# Side-chain changes in a minibinder against a PaiB family regulator

Target, a PaiB family negative transcriptional regulator from Actinomycetes: MASEQYPDGMYVPHFNRVDDFDQARAFVDQIGVATLITAGTDGVPDATLLPISWQLDQVVAHFARANEHWRRIVAGAPGLVVVQGTDAYVSPGWYATKAEHGRVVPTWNYSAVQLRGPVTVHDDPDWVRDVVETLTNRREDFRDTPWHVDDAPEKYVEGQLRAIVGVELTVETVDAKAKWSQNRSDEDRAGVRAAYEQSGHDEAASRMTTGGL

Starting minibinder, 69 residues: GRQKTLTEQMAEARILAKALNAEMAAAPTLSAWLAILKRFDAEYPGVLSESDIRYLEWKGRKTKGENDQ

Backbone model:
């Protein structure tokens, strides 16, 4: 057997696990930003929040050139992309079982996806231009009057592209966690959902019903 | 049978995507490229996201030109 090159993934109890590939892909696309984490110096990781696109088996993004993070990435070294979704506090006061026996504690509910694999830096203006176009088109193509990179003066665009550096992660592992009180009784979950609805936290209330990302 | 993990599904998708990329690279025209993409999506539902499809359509136009020539 090939040895594991990465540690075990994100901590995901079985009742929070999401194994629906389409759901994970859609979640990452909808969020559109993630933290890229790589090994740093002195045991402290480097981390940068970046707009990303997950395309086939690659996650692509770019750094500002002035952000030294890319200079510390060794070609092919392992990286972690953390995509964070909706999160919400859970009061034990919302649980039906509080009144029954009082053995309840607070927590936080949340959705997240983690992607791991080798990272490559691309200091190539053509590669970077393609990524910028892809990220831009993803956010512009549905608009009534889309903006495209070619709308700006070419010499200005060339100058801007020299100020950024591309980065790519080859996705080898995927973990998805939807923590929405699935380990609680039906009565406790109903209380939490009602509290989210009552406070207008519609995204959290929806996740209490679906148990999804 | 057990539910496949996302990592297992990613590995399967990667194999199919590699085959797709090879077939598309051999396409002589944009029309052939897009036809290959459409057939693949119909044959292997769920492998390509909407984002993948948009990306591959864009890549076809960049690679083969916007018109068949």
């Amino acid at each position: 057997m090939a040895s594991e090159q990465y540690p075990d993934g994100m901590y995901v109890p079985h009742f929070n696990r999401v194994d629906d590939f389409d759901q994970a892909r859609a979640f990452v696309d909808q969020i559109g930003v993630a933290t890229l984490i790589t090994a740093g110096t002195d045991g402290v990781p480097d981390a940068t929040l970046l707009p990303i696109s997950w395309q086939l088996d690659q996650v692509v993004a770019h750094f500002a050139r002035a952000n030294e993070h890319w200079r510390r990435i060794v070609a092919g070294a392992p990286g972690l992309v953390v995509v964070q979704g909706t999160d919400a506090y859970v009061s034990p006061g919302w649980y039906a079982t509080k009144a029954e026996h009082g053995r309840v504690v607070p927590t936080w509910n949340y959705s997240a996806v983690q992607l791991r694999g080798p990272v490559t830096v691309h200091d190539d203006p053509d590669w970077v231009r393609d990524v910028v176009e892809t990220l831009t088109n993803r956010r512009e193509d549905f608009r009534d009057t889309p903006w495209h990179v070619d709308d700006a003066p070419e010499k200005y665009v060339e100058g801007q592209l020299r100020a950024i550096v591309g980065v790519e992660l080859t996705v080898e592992t995927v973990d998805a966690k939807a923590k929405w009180s699935q380990n609680r009784s039906d009565e406790d979950r109903a209380g939490v959902r009602a509290a989210y609805e009552q406070s207008g936290h519609d995204e959290a209330a929806s996740r209490m019903t679906t148990g999804g990302l | 049978g057990r539910q496949k993990t996302l990592t297992e599904q990613m590995a399967e998708a990667r194999i199919l995507a590699k085959a797709l990329n090879a077939e598309m690279a051999a396409a002589p025209t944009l029309s052939a490229w897009l036809a290959i993409l459409k057939r693949f999506d119909a044959e292997y539902p769920g492998v390509l996201s909407e984002s993948d499809i948009r990306y591959l359509e864009w890549k076809g136009r960049k690679t083969k030109g916007e018109n068949d020539q």

The site had two adjoining parts. Binder helix 1 lay across a largely nonpolar patch around target F21, V171 and V174, bordered by the acidic D19 and D57. Binder helix 3 and its preceding loop ran from target R25 and L56 to the target helix bearing D130 and E133.

All structures and binding effects were computed rather than measured, and may be mistaken. Each mutant was compared with the reference, the best design up to that point, which was initially the starting sequence.

## The inward face of helix 1

With L to D at position 6, the binder was predicted to bind the target far less avidly. The leucine had nestled among target V18, D19, D20, F21, A24, V174 and A176. The mutant could not be placed reliably on the target, so its contacts were unknown. Aspartate probably gave up nonpolar packing while bringing a negative charge into a hydrophobic pocket with an acidic rim.

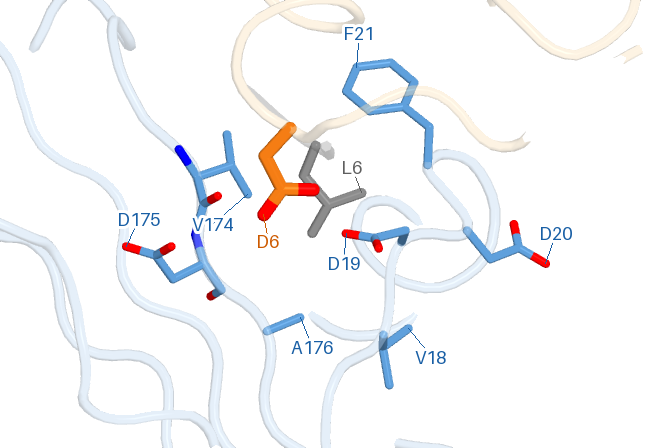
L to D at position 6, overlaid on the reference pose, with the old side chain gray, the new one orange and target residues including V18, F21 and V174 blue. The close-ups each come from a single predicted structure, whose polar contacts are dashed; some don't hold up in repeat predictions, and the text doesn't count them.

When the binder underwent M to V at position 10, its complex was expected to form less readily. Valine still touched target F21, V171 and V174 but lost methionine's contacts with W54 and D57. Binder R14 also lost its hydrogen bond to the target V171 backbone, although the binder L6 backbone gained one to target D19. The short, branched side chain apparently could not span the patch.

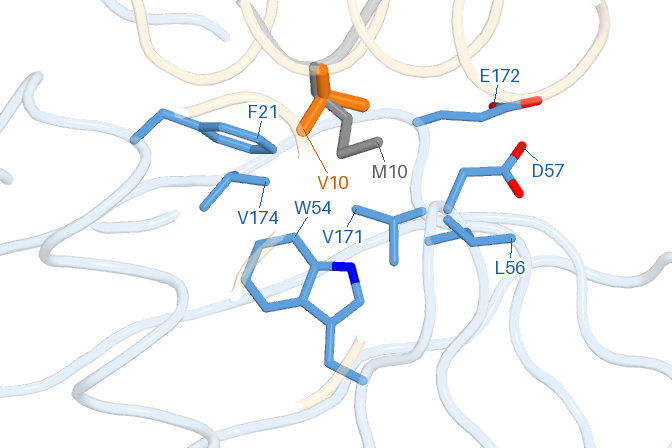
M to V at position 10, with target F21, W54, D57, V171 and V174.

According to the model, R to E at position 14 likely diminished binding. Arginine had formed a salt bridge with target D57 and a hydrogen bond to the backbone of target V171. Glutamate kept neither and set its own negative charge against D57, suggesting that repulsion added to the cost.

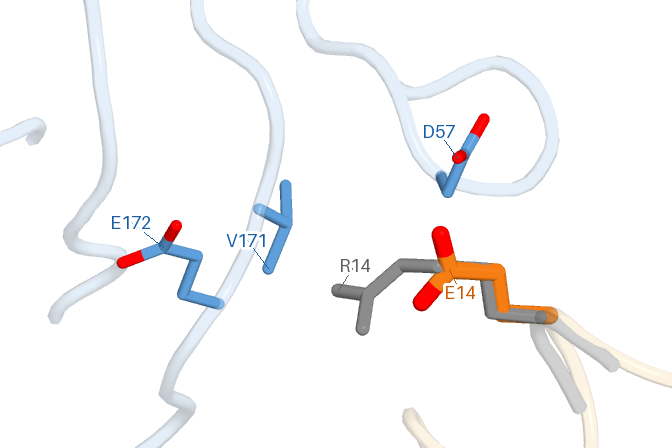
R to E at position 14, with target D57, V171 and E172.

## Around target R25, F21 and L56

The computed effect of D to W at position 52 on binding was negative. This helix 3 aspartate had paired with target R25 and rested against target L56, hydrogen bonding to its backbone. Tryptophan lay against target Q55 and T134 instead, and neighbouring contacts shifted, with binder L56 leaving target L56. The bulky ring seemed a poor substitute for a compact, charged link.

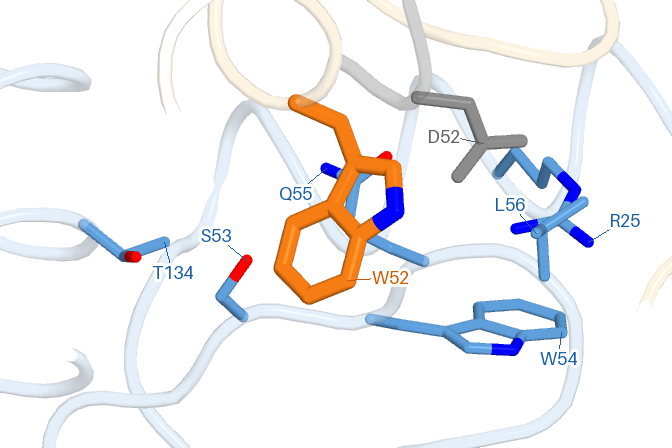
D to W at position 52, with target R25, Q55, L56 and T134.

The binder was modified by A to V at position 13, and its predicted affinity rose. Both side chains reached from helix 1 to target F21, but valine may have covered the aromatic ring more fully. Binder R14 meanwhile traded its salt bridge with target D57 for a hydrogen bond to the target E172 backbone, and binder L6 lost contact with target D20. This mutant became the reference, and V13 was carried forward.

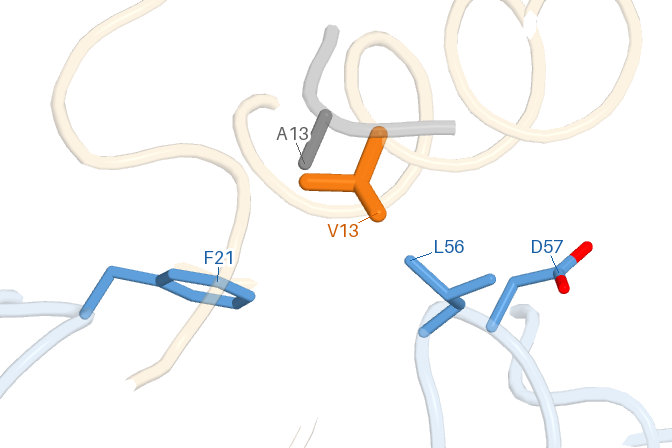
A to V at position 13, with target F21, L56 and D57.

With Q to M at position 3, the binder was predicted to bind much as before. In the loop ahead of helix 1, glutamine had touched target D19 and hydrogen bonded to its backbone. Methionine kept the contact without the bond, which was presumably worth little at an edge where water could compete. The change was not retained.

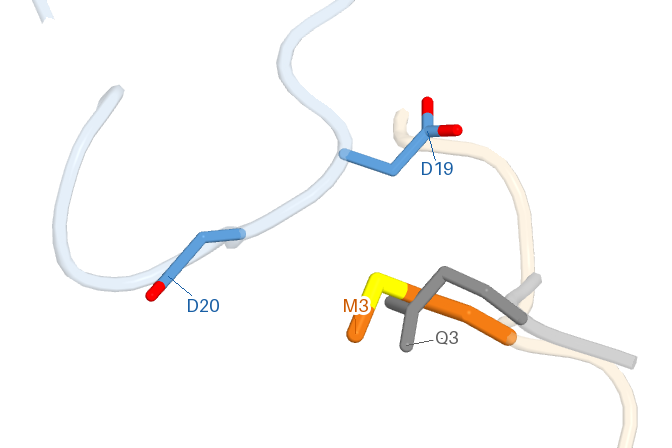
Q to M at position 3, with target D19 and D20.

After L to F at position 48, the complex was expected to form about as readily. Either side chain, projecting from the loop before helix 3, leaned on target L56. Binder V13 gained contact with that leucine, while binder R14 lost its bond to the target E172 backbone. The larger ring offered no evident advantage, and the reference kept L48.

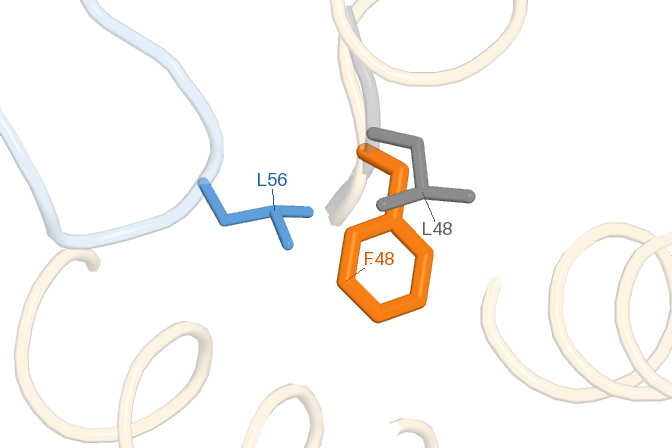
L to F at position 48, with target L56.

## The acidic surfaces and the target's N terminus

The model indicated that W to D at position 58 likely weakened binding. The helix 3 tryptophan had lain over target D130 and E133 and hydrogen bonded to E133. Aspartate lost these interactions and sat near the like charge of target D141. An indole ring can cover the carbon portions of acidic side chains while donating a hydrogen bond, which may be why it suited this surface.

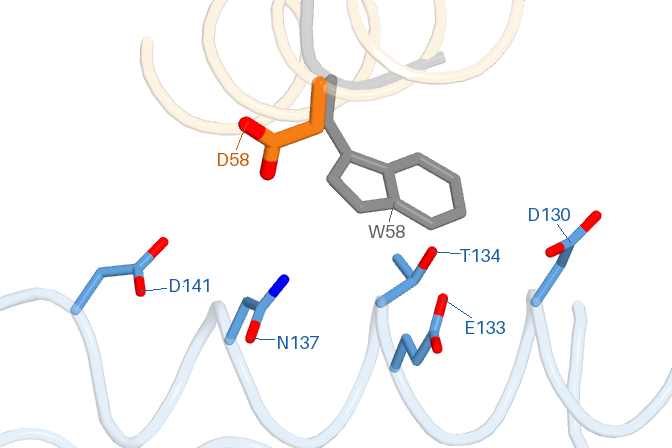
W to D at position 58, with target D130, E133 and D141.

The predicted effect of E to S at position 8 was unfavorable. The helix 1 glutamate had touched target M1, whereas serine found no consistent partner. Binder S49 lost its hydrogen bond to target R25, and binder V13 gained contact with target L56. These modest shifts did not clearly explain the result.

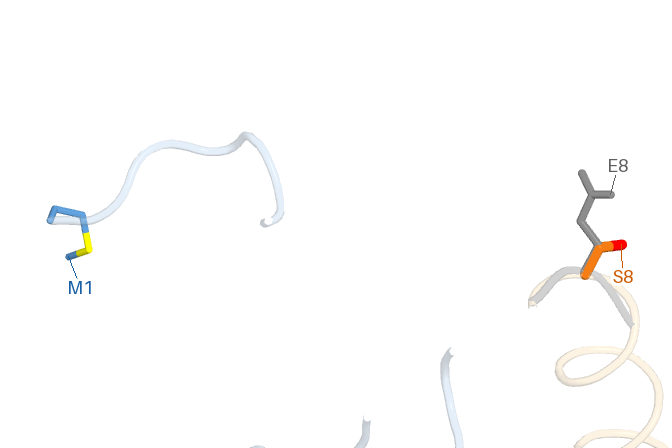
E to S at position 8, with target M1.

The binder was altered by R to K at position 14, and its modelled affinity held steady. In the reference, arginine touched target D57 and E172 and hydrogen bonded to the backbones of V171 and E172. Lysine replaced those bonds with salt bridges to D57 and E172. Together with the glutamate mutant, this suggested that positive charge mattered more here than a particular bonding pattern. R14 stayed in the reference.

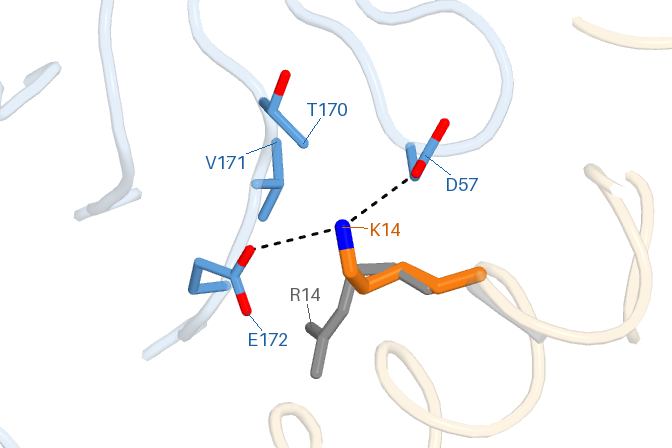
R to K at position 14, with target D57, V171 and E172.

With K to H at position 62, the binder was expected to hold the target less avidly. This helix 3 lysine had formed salt bridges with target D130 and E133, despite lying near the positive target R129. Histidine, shorter and mostly uncharged at neutral pH, offered only a hydrogen bond to E133. The loss of charge pairing was the likely cause.

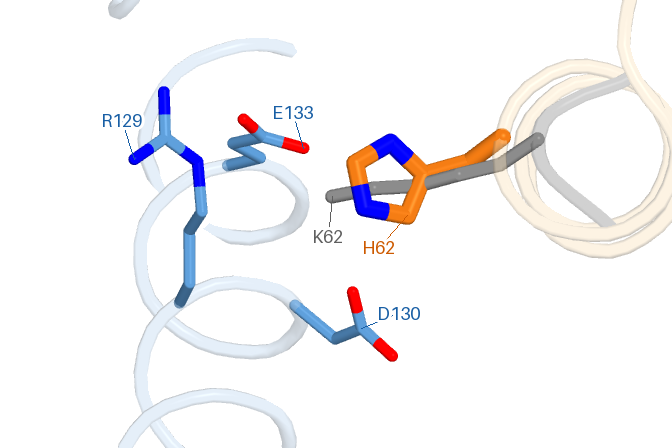
K to H at position 62, with target R129, D130 and E133.

When the binder instead underwent K to L at position 62, its complex was predicted to form less readily. Leucine merely grazed target D130 and could make no salt bridges. Elsewhere, binder D52 lost its hold on target L56, while binder S51 and R54 gained polar links to target R138 and D141, respectively. Both mutants at position 62 implied that lysine's attraction to the acids outweighed any repulsion from target R129.

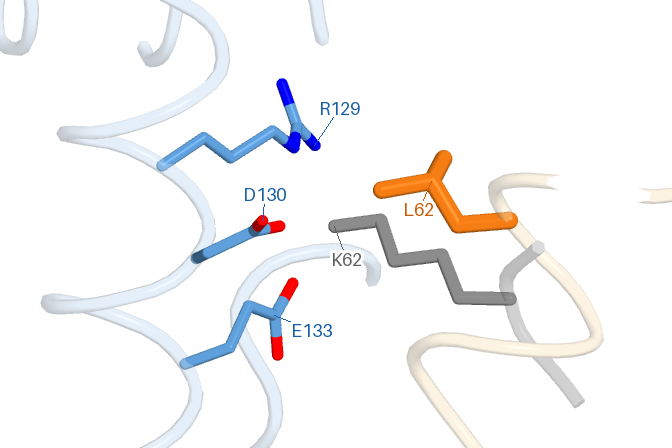
K to L at position 62, with target R129, D130 and E133.

## The surface between target L56 and F21

In the model, L to F at position 56 likely had no effect on binding. This helix 3 residue met the target's own L56 with either side chain. Among other shifts, binder K59 gained a salt bridge with target D130 and binder S49 lost its hydrogen bond to target R25. As at position 48, either hydrophobic residue seemed adequate, and the leucine was kept.

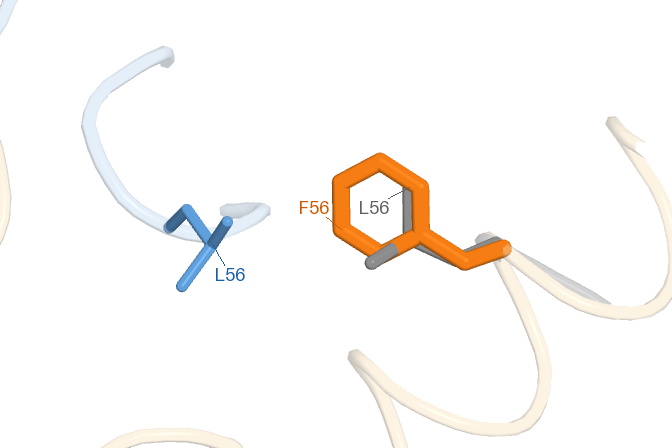
L to F at binder position 56, with target L56.

The computed effect of V to R at position 13 on binding was positive. Arginine, like valine, lay against target F21. Binder S51 gained a hydrogen bond to target D29, while binder M10 and A17 lost contact with target W54 and L56, respectively. The contacts alone did not explain the gain. Arginine's long carbon stem may have preserved the packing while its charge complemented nearby target D22 and D57, although it formed no salt bridge. This mutant became the reference, carrying R13 forward.

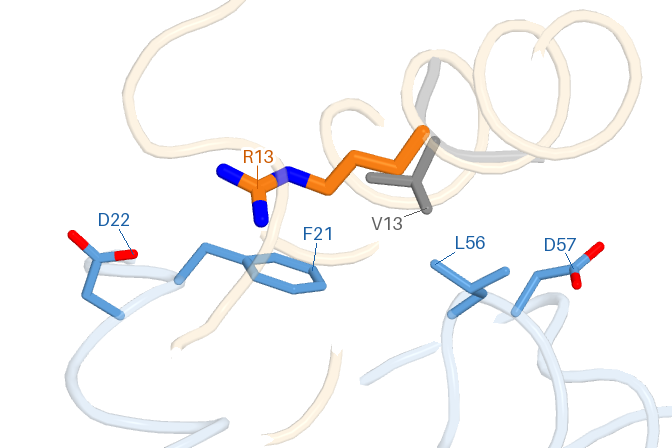
V to R at position 13, with target F21, D22, L56 and D57.

The binder was modified by N to L at position 21, and its predicted affinity stayed about level. The helix 1 asparagine had only brushed target L56, whereas leucine settled against it. Binder R14, however, lost its hydrogen bond to the target E172 backbone. Added nonpolar contact with target L56 appeared to bring no net benefit, and the change was not adopted.

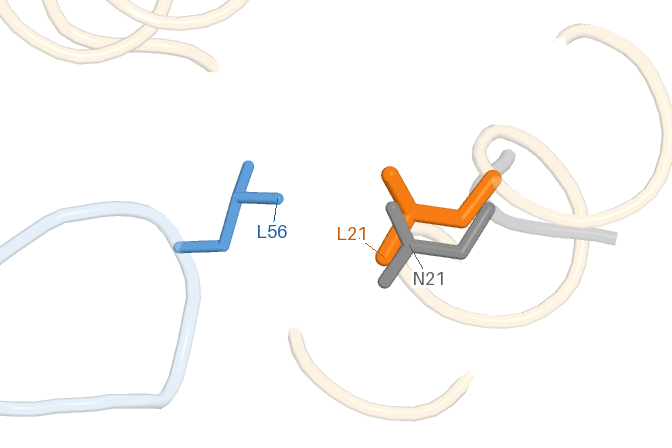
N to L at position 21, with target L56.

## The target segment from V18 to R25

With K to M at position 4, the binder was expected to bind essentially as before. Both side chains, in the loop preceding helix 1, made only glancing contact with target D19, and no other contacts changed. The lysine was probably too peripheral for its charge to matter, and the reference was unchanged.

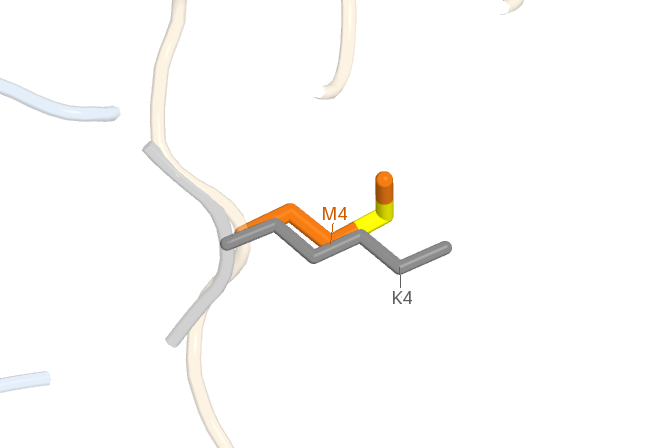
K to M at position 4, with no target residue near enough to be drawn.

Following L to F at position 6, the complex was predicted to form less readily. Phenylalanine still touched target D19, F21 and V174, but exchanged V18 and A176 for D20 and A24. Binder T7 and Q9 lost their hydrogen bonds to the backbones of target V174 and D19, respectively. The rigid ring may have nudged these neighbours out of place. Alongside the aspartate mutant, this suggested that the pocket selected for shape as well as hydrophobicity.

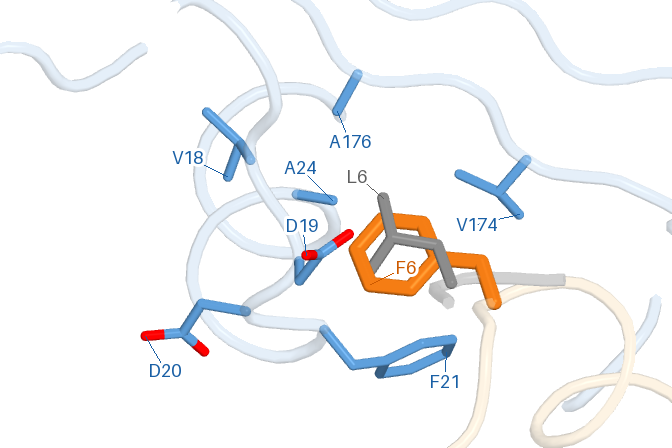
L to F at position 6, with target V18, D19, F21, A24, V174 and A176.

By the model's account, R to E at position 13 likely diminished binding greatly. Yet glutamate kept the contact with target F21, added one with target L56 and formed a salt bridge with target R25. Binder M10 and A17 regained their contacts with target W54 and L56, and binder R14 left target E172 and formed a salt bridge with target D57. These contacts did not account for so large a decline. One possibility was that the surrounding target acids penalized a negative charge more than the new pairing rewarded it.

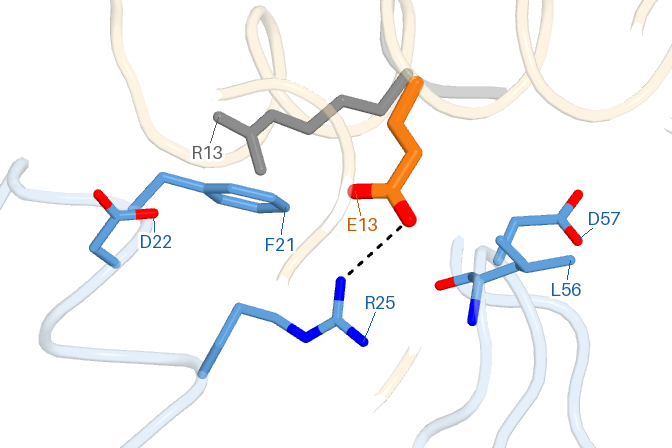
R to E at position 13, with target F21, D22, R25, L56 and D57.

## The interface as a whole

The best design overall differed from the start only by A to R at position 13, reached by way of valine. It was predicted to bind better than the starting design, and its interface was modelled with confidence.

Final sequence: GRQKTLTEQMAERRILAKALNAEMAAAPTLSAWLAILKRFDAEYPGVLSESDIRYLEWKGRKTKGENDQ

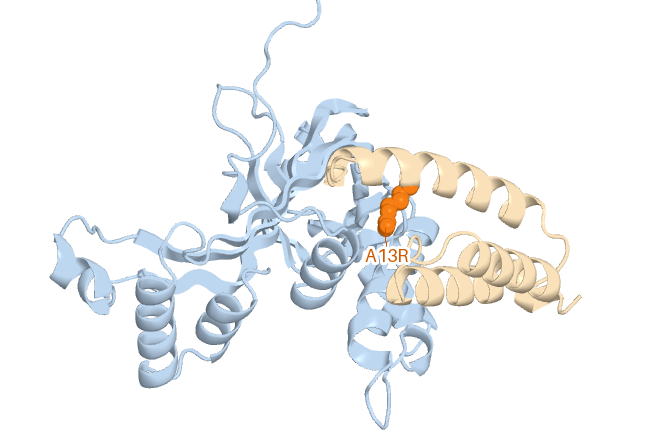
The whole final complex, with the target pale blue, the binder pale orange and the changed side chain, binder R13, as orange spheres.

On helix 1, the predictions favored leucine at position 6 and the long, flexible methionine at position 10 against the patch around target F21 and V174, flanked by hydrogen bonds from binder T7 and Q9 to the target backbone. They preferred arginine at position 13, with valine next, and either arginine or lysine at position 14, facing target D57 and E172. On helix 3, they favored aspartate at position 52 opposite target R25, and tryptophan at position 58 with lysine at position 62 against target D130 and E133.

The predictions disfavored acidic residues at binder positions 14 and 58, and especially at 6 and 13. They also argued against phenylalanine at 6, valine at 10, tryptophan at 52, loss of the positive charge at 62 and, for unclear reasons, serine in place of glutamate at 8. The hydrophobic replacements tried at positions 3, 4, 21, 48 and 56 made little computed difference. Overall, well-fitted nonpolar side chains and charges suited to this mostly acidic site appeared to count for more than added bulk or additional contacts.